Researcher: The target is the ribosomal processing cysteine protease Prp from Entomoplasmatales: MIKVKVKHESELIIQVEISGHAESGPYGQDLVCAAVSGITFGALNALDIHFSKDIDLEVLENKVIIKNKNLENQSLQTMLEMLKIQLSTIQSQYKQFIEIMEVY

The starting binder is a nanobody: QVQLVESGGGLVQPGGSLRLSCAASGFTSGIYMDTWVRQAPGKGPEWIATIITEMFIFYADSTKGRFTISRDNAKNTLYLQMTSLKPEDTALYYCAREPVLPRRGGGKVYRGPGTQVTVSS

Computed backbone of the complex, before any changes:
């Protein structure tokens, strides 16, 4: 199961953590593994290209951590919200494989 | 200079097991997508398995359940554990590596020379 944790401060996203395990397999697991990996690393590349000075990216074997260092950057907030929405879209069809938790 | 070197191939009887290794050297620190590919005589290359991190692992249908990809970053080594080997698994097996964040890794796909696996009575 993939677990997504979205931390907020004053309704702004300050951190996104993606952890757990997605392996290709039966019962839609291939689709979830491909979709979540594409969304996650696509977002990491876009964040690294466009917001490198305002973001800290940490990619470990068991988790990805995205830390926002500039809460005043509205474009960064929009991109982080896009990442959250893309993951939520996958979750809506595959609830048993991905869980999203938001912390305020 | 970056390098990938496979090892662990050889002759094995049907039903046997082998563990292939792919030693990586000269690569900068970073996150890599690592892949095992095989090529049998007279056939095109066949994708076997990919690991991006322990979070994201992909297997081809032809070998799913029999082959397991893993990676030890402390040893800079990629593995393919093969079990229940069949004559149809006879091929040259090679590893490939690509940086996940191309700006940090240059975007180039690297490949080793391969190790031969022969499954025969």
């Amino acid at each position: 199961m993939i677990k997504v944790k979205v931390k907020h401060e004053s309704e702004l996203i300050i951190q996104v953590e993606i952890s757990g395990h997605a392996e290709s397999g039966p019962y839609g697991q291939d689709l979830v593994c491909a979709a979540v990996s594409g969304i996650t690393f696509g977002a990491l590349n876009a964040l690294d290209i466009h917001f490198s000075k305002d973001i800290d990216l940490e990619v470990l074997e068991n988790k990805v951590i995205i830390k926002n260092k500039n809460l005043e950057n509205q474009s960064l907030q929009t991109m982080l919200e896009m990442l959250k929405i893309q993951l939520s879209t996958i979750q809506s069809q595959y609830k048993q494989f991905i869980e999203i938790m938001e912390v305020y | 200079q970056v390098q990938l070197v496979e090892s662990g191939g050889g002759l094995v009887q049907p039903g046997g097991s082998l563990r292939l290794s792919c030693a990586a050297s000269g690569f900068t620190s970073g996150i890599y997508m690592d892949t095992w590919v095989r090529q049998a005589p007279g056939k095109g290359p066949e994708w076997i398995a990919t690991i991006i991190t322990e979070m994201f692992i992909f297997y081809a249908d032809s070998t799913k359940g029999r082959f397991t990809i893993s990676r030890d970053n402390a040893k800079n080594t990629l593995y393919l554990q093969m079990t229940s080997l069949k004559p149809e698994d006879t091929a040259l097996y090679y590893c490939a590596r690509e940086p996940v964040l191309p700006r940090r890794g240059g975007g180039k796909v690297y490949r080793g020379p391969g190790t031969q696996v022969t499954v025969s009575s």

How does it sit?

Modeller: Every structure and effect here is a computed prediction, with no experimental confirmation. Numbering is sequential along each chain, not an antibody scheme.

In CDR2, Met55 lies against target Ile18, Ser19, Asn62 and Lys63. Phe56 and Phe58 cover a target helix, the first around Val36, Ser37 and Phe41, the second at Cys33 and Ala34. CDR3 follows the target from Phe41 to Asp48, which forms salt bridges with binder Arg103 and Arg104.

Researcher: What do the binder substitutions E54N, M55D and F58L do?

Modeller: They are predicted to be severely damaging. No reliable pose emerges, so I can only infer a cause: charged aspartate may suit methionine's snug site poorly.

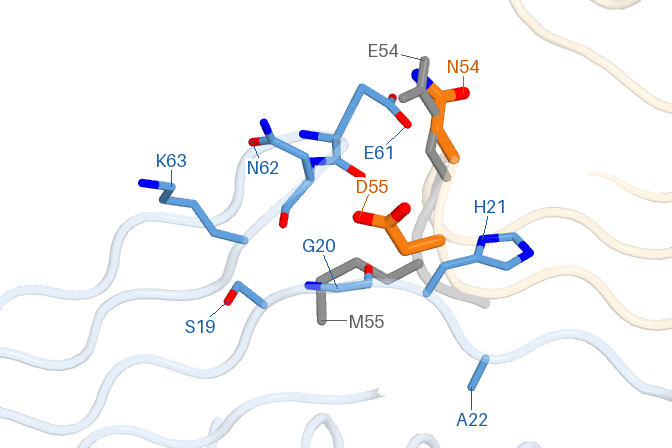
M55D and E54N overlaid on the earlier pose near target Ser19, Glu61 and Lys63, with old side chains gray, new ones orange and target residues blue. Only one of the repeated predictions is pictured each time, with dashes for its possible hydrogen bonds; the description keeps to bonds found in a majority of the models.

Researcher: And F58N, L101N and R103T?

Modeller: These are expected to hurt greatly. Hydrophobic side chains turn polar and the charge facing target Asp48 drops, but the pose is too uncertain to interpret.

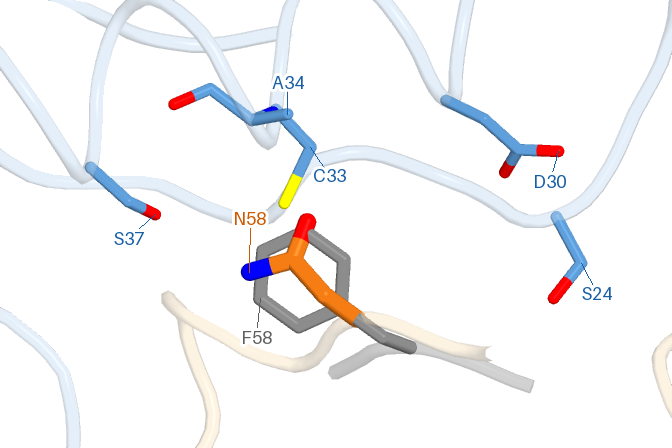
F58N beside target Cys33, Ala34 and Ser37.

Researcher: What about I52F, M55I and R104T?

Modeller: The calculation disfavors them. Position 52 still meets target Phe41, but Ile55 loses target Ile18 and the backbone hydrogen bond to Glu61, while Thr104 gives up the salt bridge.

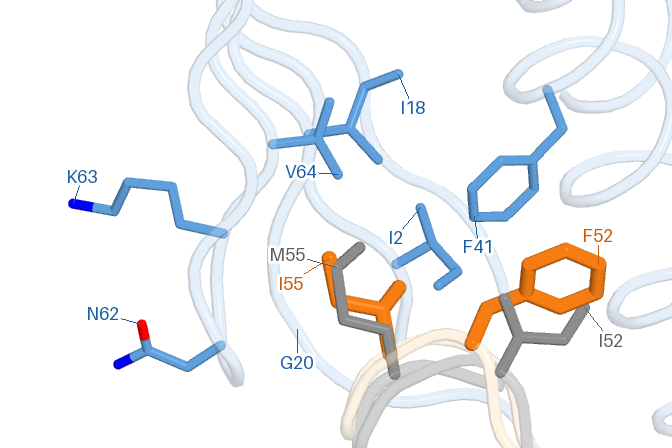
M55I and I52F near target Ile18, Phe41 and Asn62.

Researcher: How does F56W fare alone?

Modeller: It is predicted to be tolerated, without gain, so the starting design stays. Tryptophan still covers target Ser37 and Phe41, although nearby backbone hydrogen bonds to target Ala22 and Ser24 disappear.

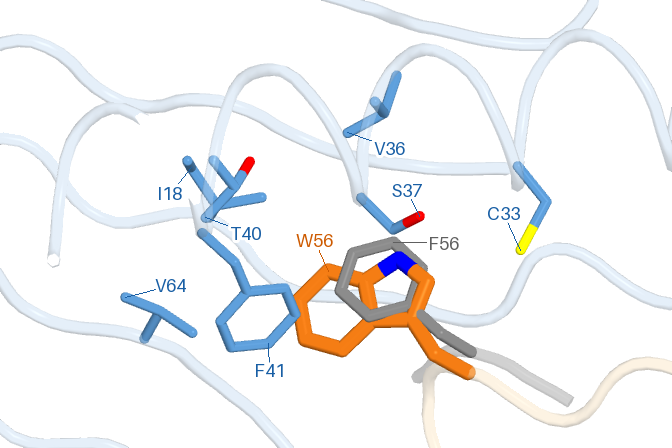
F56W among target Cys33, Ser37 and Phe41.

Researcher: And F58I with R104N?

Modeller: The pair is computed to be unfavorable. Ile58 still touches target Cys33 and Ala34, but its neighbors lose backbone hydrogen bonds, and neutral Asn104 lets go of target Asp48.

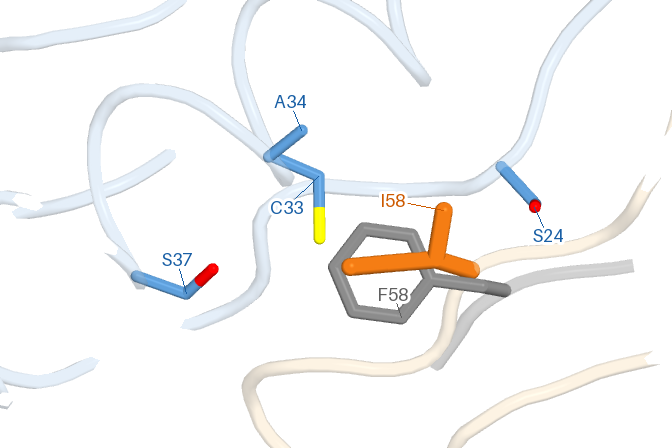
F58I beside target Cys33 and Ala34.

Researcher: What comes of I31P and E54S?

Modeller: They are expected to help, and this becomes the best design so far. Proline keeps the contact with target Val59. Serine replaces a like-charge encounter with target Glu61 by a hydrogen bond, a plausible benefit that this step doesn't isolate.

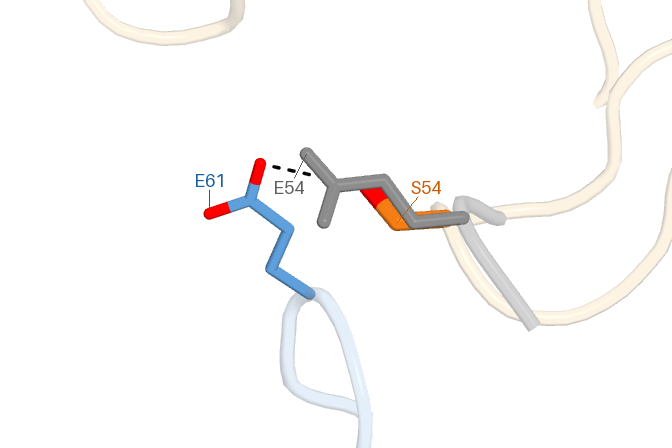
E54S beside target Glu61.

Researcher: From there, what about M33E, S54E and R103T?

Modeller: The combination is predicted to be advantageous and is carried forward. Arg103 hydrogen-bonds to the backbone of target Asp48, whereas Thr103 rests against that residue and bonds through both its own backbone and side chain. Binder Lys64 also gains a salt bridge to target Asp30. Binder position 33 has no steady contact either way, and Glu54 brings back the like charge, so the credit is unclear.

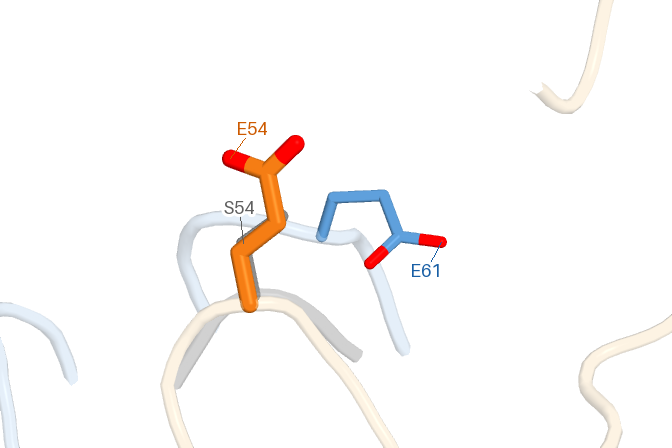
S54E beside target Glu61.

Researcher: And L101G with T103S?

Modeller: That is predicted to weaken binding. In the best design so far, Leu101 leans on target Leu57; glycine merely grazes target Val59. Serine only brushes target Asn45 and Asp48, without threonine's hydrogen bonds.

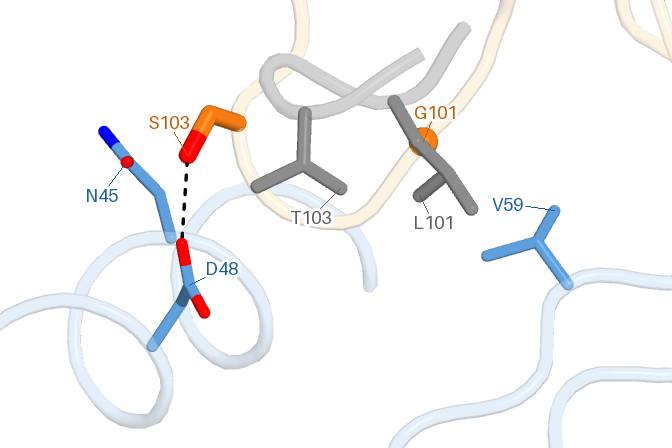
T103S and L101G near target Asn45, Asp48 and Val59, with the old binder overlaid on the new pose.

Researcher: What does F58G do?

Modeller: It is strongly disfavored by the calculation. The ring covers target Cys33, Ala34 and Ser37, while glycine makes no lasting contact. These small residues probably need a broad side chain over them.

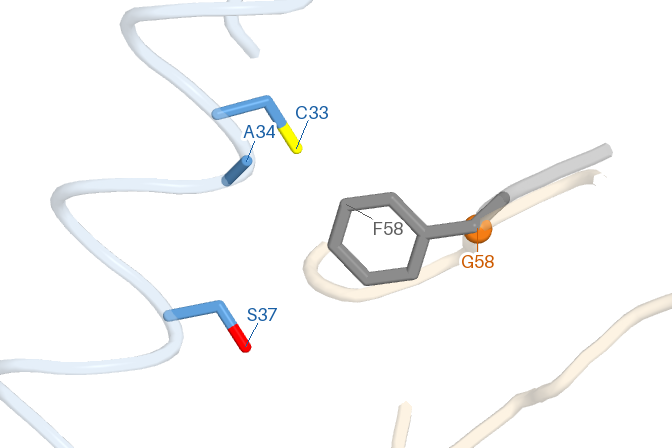
F58G beside target Cys33, Ala34 and Ser37.

Researcher: And L101N by itself?

Modeller: It is expected to hurt badly. Asparagine hydrogen-bonds to target Asn45 but abandons target Leu57. The polar bond apparently cannot repay the lost hydrophobic packing.

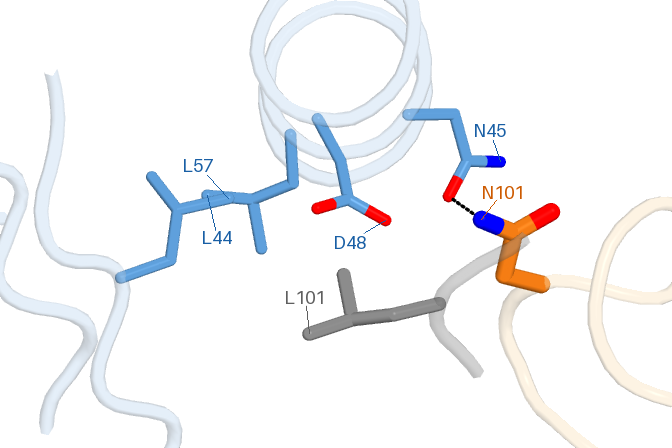
L101N near target Leu44, Asn45 and Leu57.

Researcher: How about F56L and V100K?

Modeller: Together they are computed to be highly unfavorable. Both original residues touch target Phe41, so removing a ring and adding a charge may spoil that nonpolar patch. There is no dependable pose to check this against.

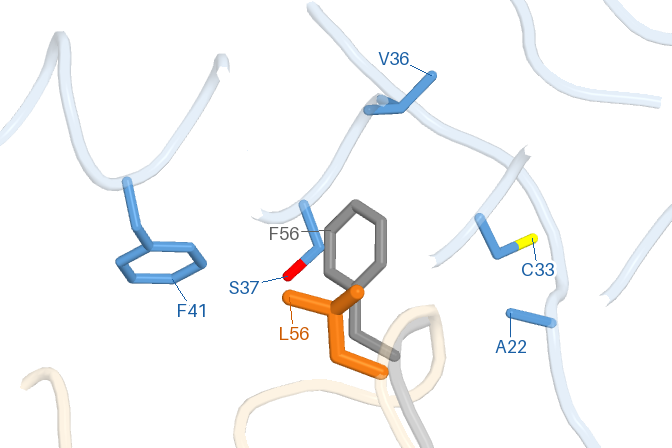
F56L near target Val36, Ser37 and Phe41.

Researcher: And T53R, E54R and F58L?

Modeller: This step is predicted to be very damaging. Thr53 and Glu54 adjoin target Glu61, where arginines might look attractive, yet the variant has no trustworthy placement. Their bulk or the missing ring could be responsible.

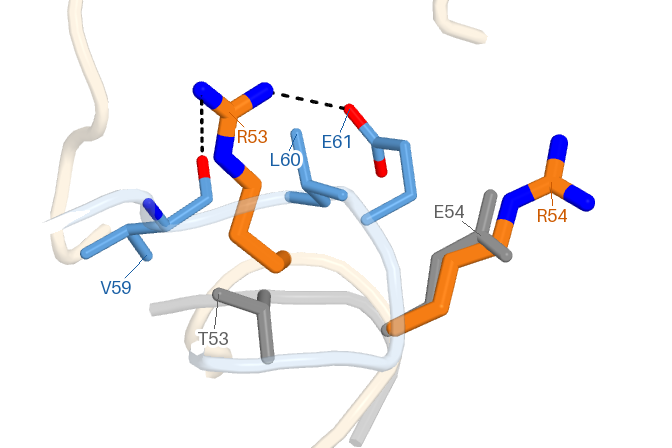
E54R and T53R near target Val59, Leu60 and Glu61.

Researcher: What happens with P102I?

Modeller: It is predicted to strengthen binding and joins the best design so far. Like proline, isoleucine touches target Asn45 and Ile49, but it adds a backbone hydrogen bond to Asn45, plausibly through the amide hydrogen that proline lacks. Binder Val100 also bonds to that asparagine, and Leu101 settles against target Leu44 and Asn45.

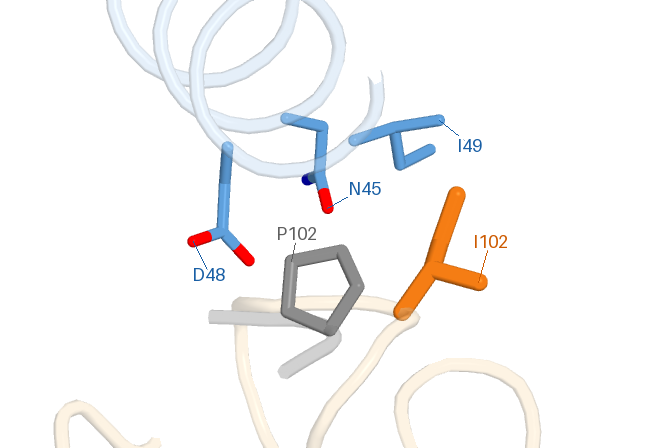
P102I beside target Asn45, Asp48 and Ile49.

Researcher: Then E33M, E98K and I102V?

Modeller: These are expected to hurt. Valine keeps the backbone bond but loses the packing against target Asn45 and Ile49, perhaps because it is shorter. Binder positions 33 and 98 have no steady contact before or after, though indirect effects are possible.

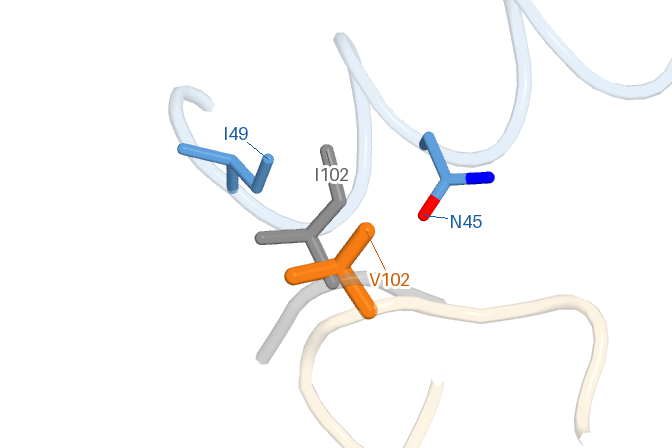
I102V beside target Asn45 and Ile49.

Researcher: What about F56M?

Modeller: It is predicted to weaken binding sharply. Methionine retains target Val36, Ser37 and Phe41 and adds Thr40, so local contacts don't explain it. A rigid aromatic face may matter, as the tolerated tryptophan suggests. Elsewhere, Met55 loses its backbone bond to target Glu61, and Ile102 leaves target Ile49.

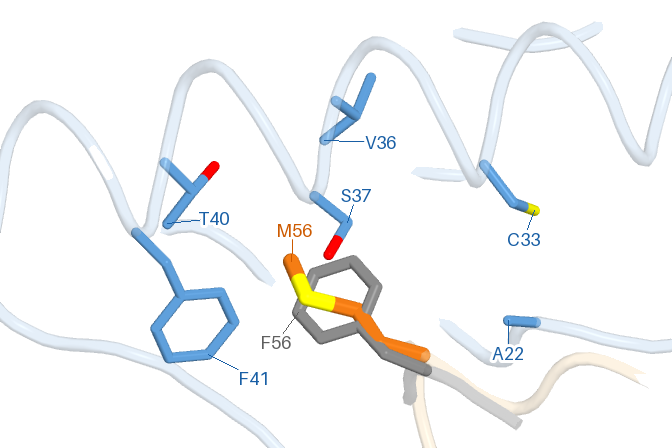
F56M among target Val36, Ser37, Thr40 and Phe41.

Researcher: And G30K, M55I and T103H?

Modeller: The set is disfavored by the calculation. Ile55 again loses target Ile18 and the backbone bond to Glu61, bonding to Ala22 instead. His103 trades the hydrogen bond with target Asp48 for contact with Ile49. Binder position 30 stays unengaged.

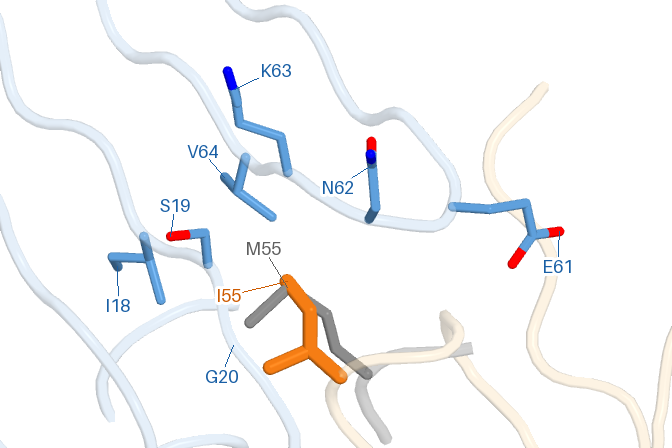
M55I near target Ile18, Gly20 and Glu61.

Researcher: How does F58T fare?

Modeller: It is computed to be unfavorable. Where the ring covers target Cys33 and Ala34, threonine just skims Cys33, probably leaving the patch underfilled.

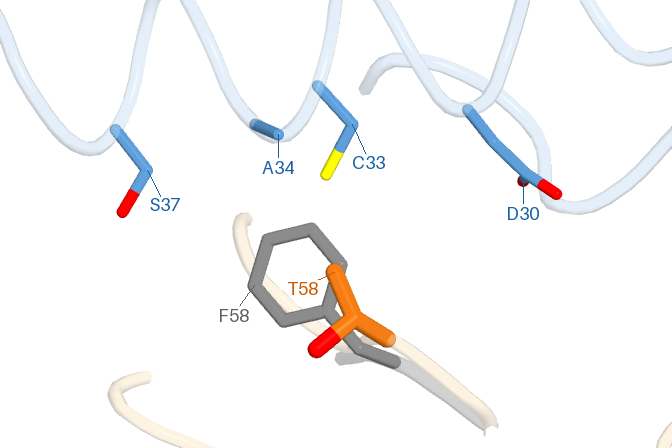
F58T beside target Cys33 and Ala34.

Researcher: What of M55L, I102P and T103R?

Modeller: They are expected to hurt severely. Leu55 loses target Asn62 and Lys63, and Pro102 forfeits the backbone bond to target Asn45 and the contact with Ile49. Arg103 forms a salt bridge with target Asp48, which apparently cannot compensate.

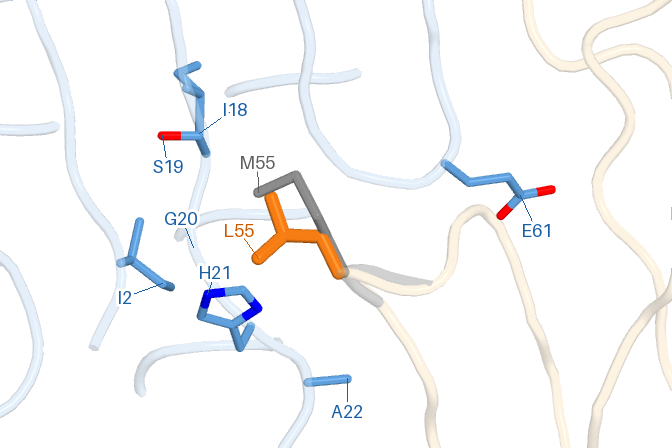
M55L near target Ile18, Ser19 and Gly20.

Researcher: And F58R with I102L?

Modeller: The calculation heavily disfavors the pair. Arg58 keeps target Ala34 but loses Cys33, bringing a charge to a largely nonpolar spot. Leu102 holds target Asn45 but misses Ile49. Either loss could contribute.

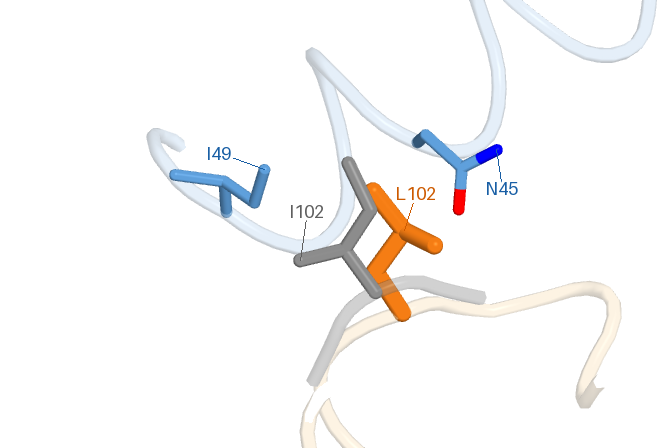
I102L beside target Asn45 and Ile49.

Researcher: Which design is best overall?

Modeller: The one carrying I31P, M33E, P102I and R103T, which is strongly favored over the start and has a confidently predicted interface: QVQLVESGGGLVQPGGSLRLSCAASGFTSGPYEDTWVRQAPGKGPEWIATIITEMFIFYADSTKGRFTISRDNAKNTLYLQMTSLKPEDTALYYCAREPVLITRGGGKVYRGPGTQVTVSS

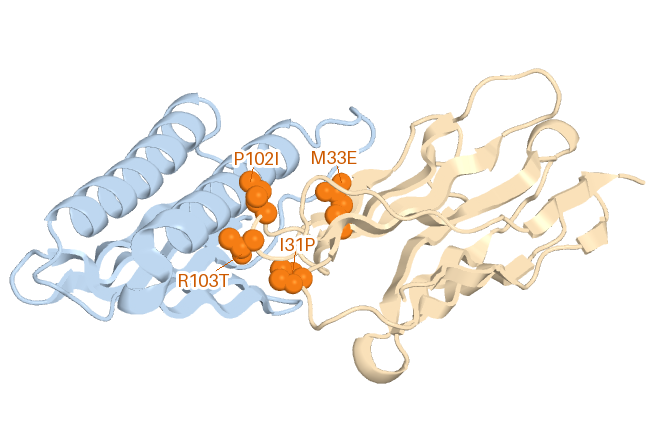
The final complex, with the target pale blue, the binder pale orange and side chains that differ from the start as orange spheres.

Researcher: So what does this target want from a binder?

Modeller: The predictions favor aromatic and hydrophobic cover along its helical face. Single substitutions give the clearest evidence: phenylalanine at binder position 58 over target Cys33 and Ala34, an aromatic ring at 56 against target Ser37 and Phe41, leucine at 101 near target Leu44, and isoleucine at 102, reaching target Ile49 while its backbone bonds to Asn45.

Combined substitutions more tentatively support Met55 between target Ile18 and Lys63, and Thr103 hydrogen-bonded to target Asp48. The favored design also keeps salt bridges from framework Lys64 and Arg71 to target Asp30 and Glu61, though neither binder position is varied.

The predictions argue against small or polar residues at 58 and 101, methionine at 56 and proline at 102, and against giving up hydrophobic packing for an extra hydrogen bond or salt bridge.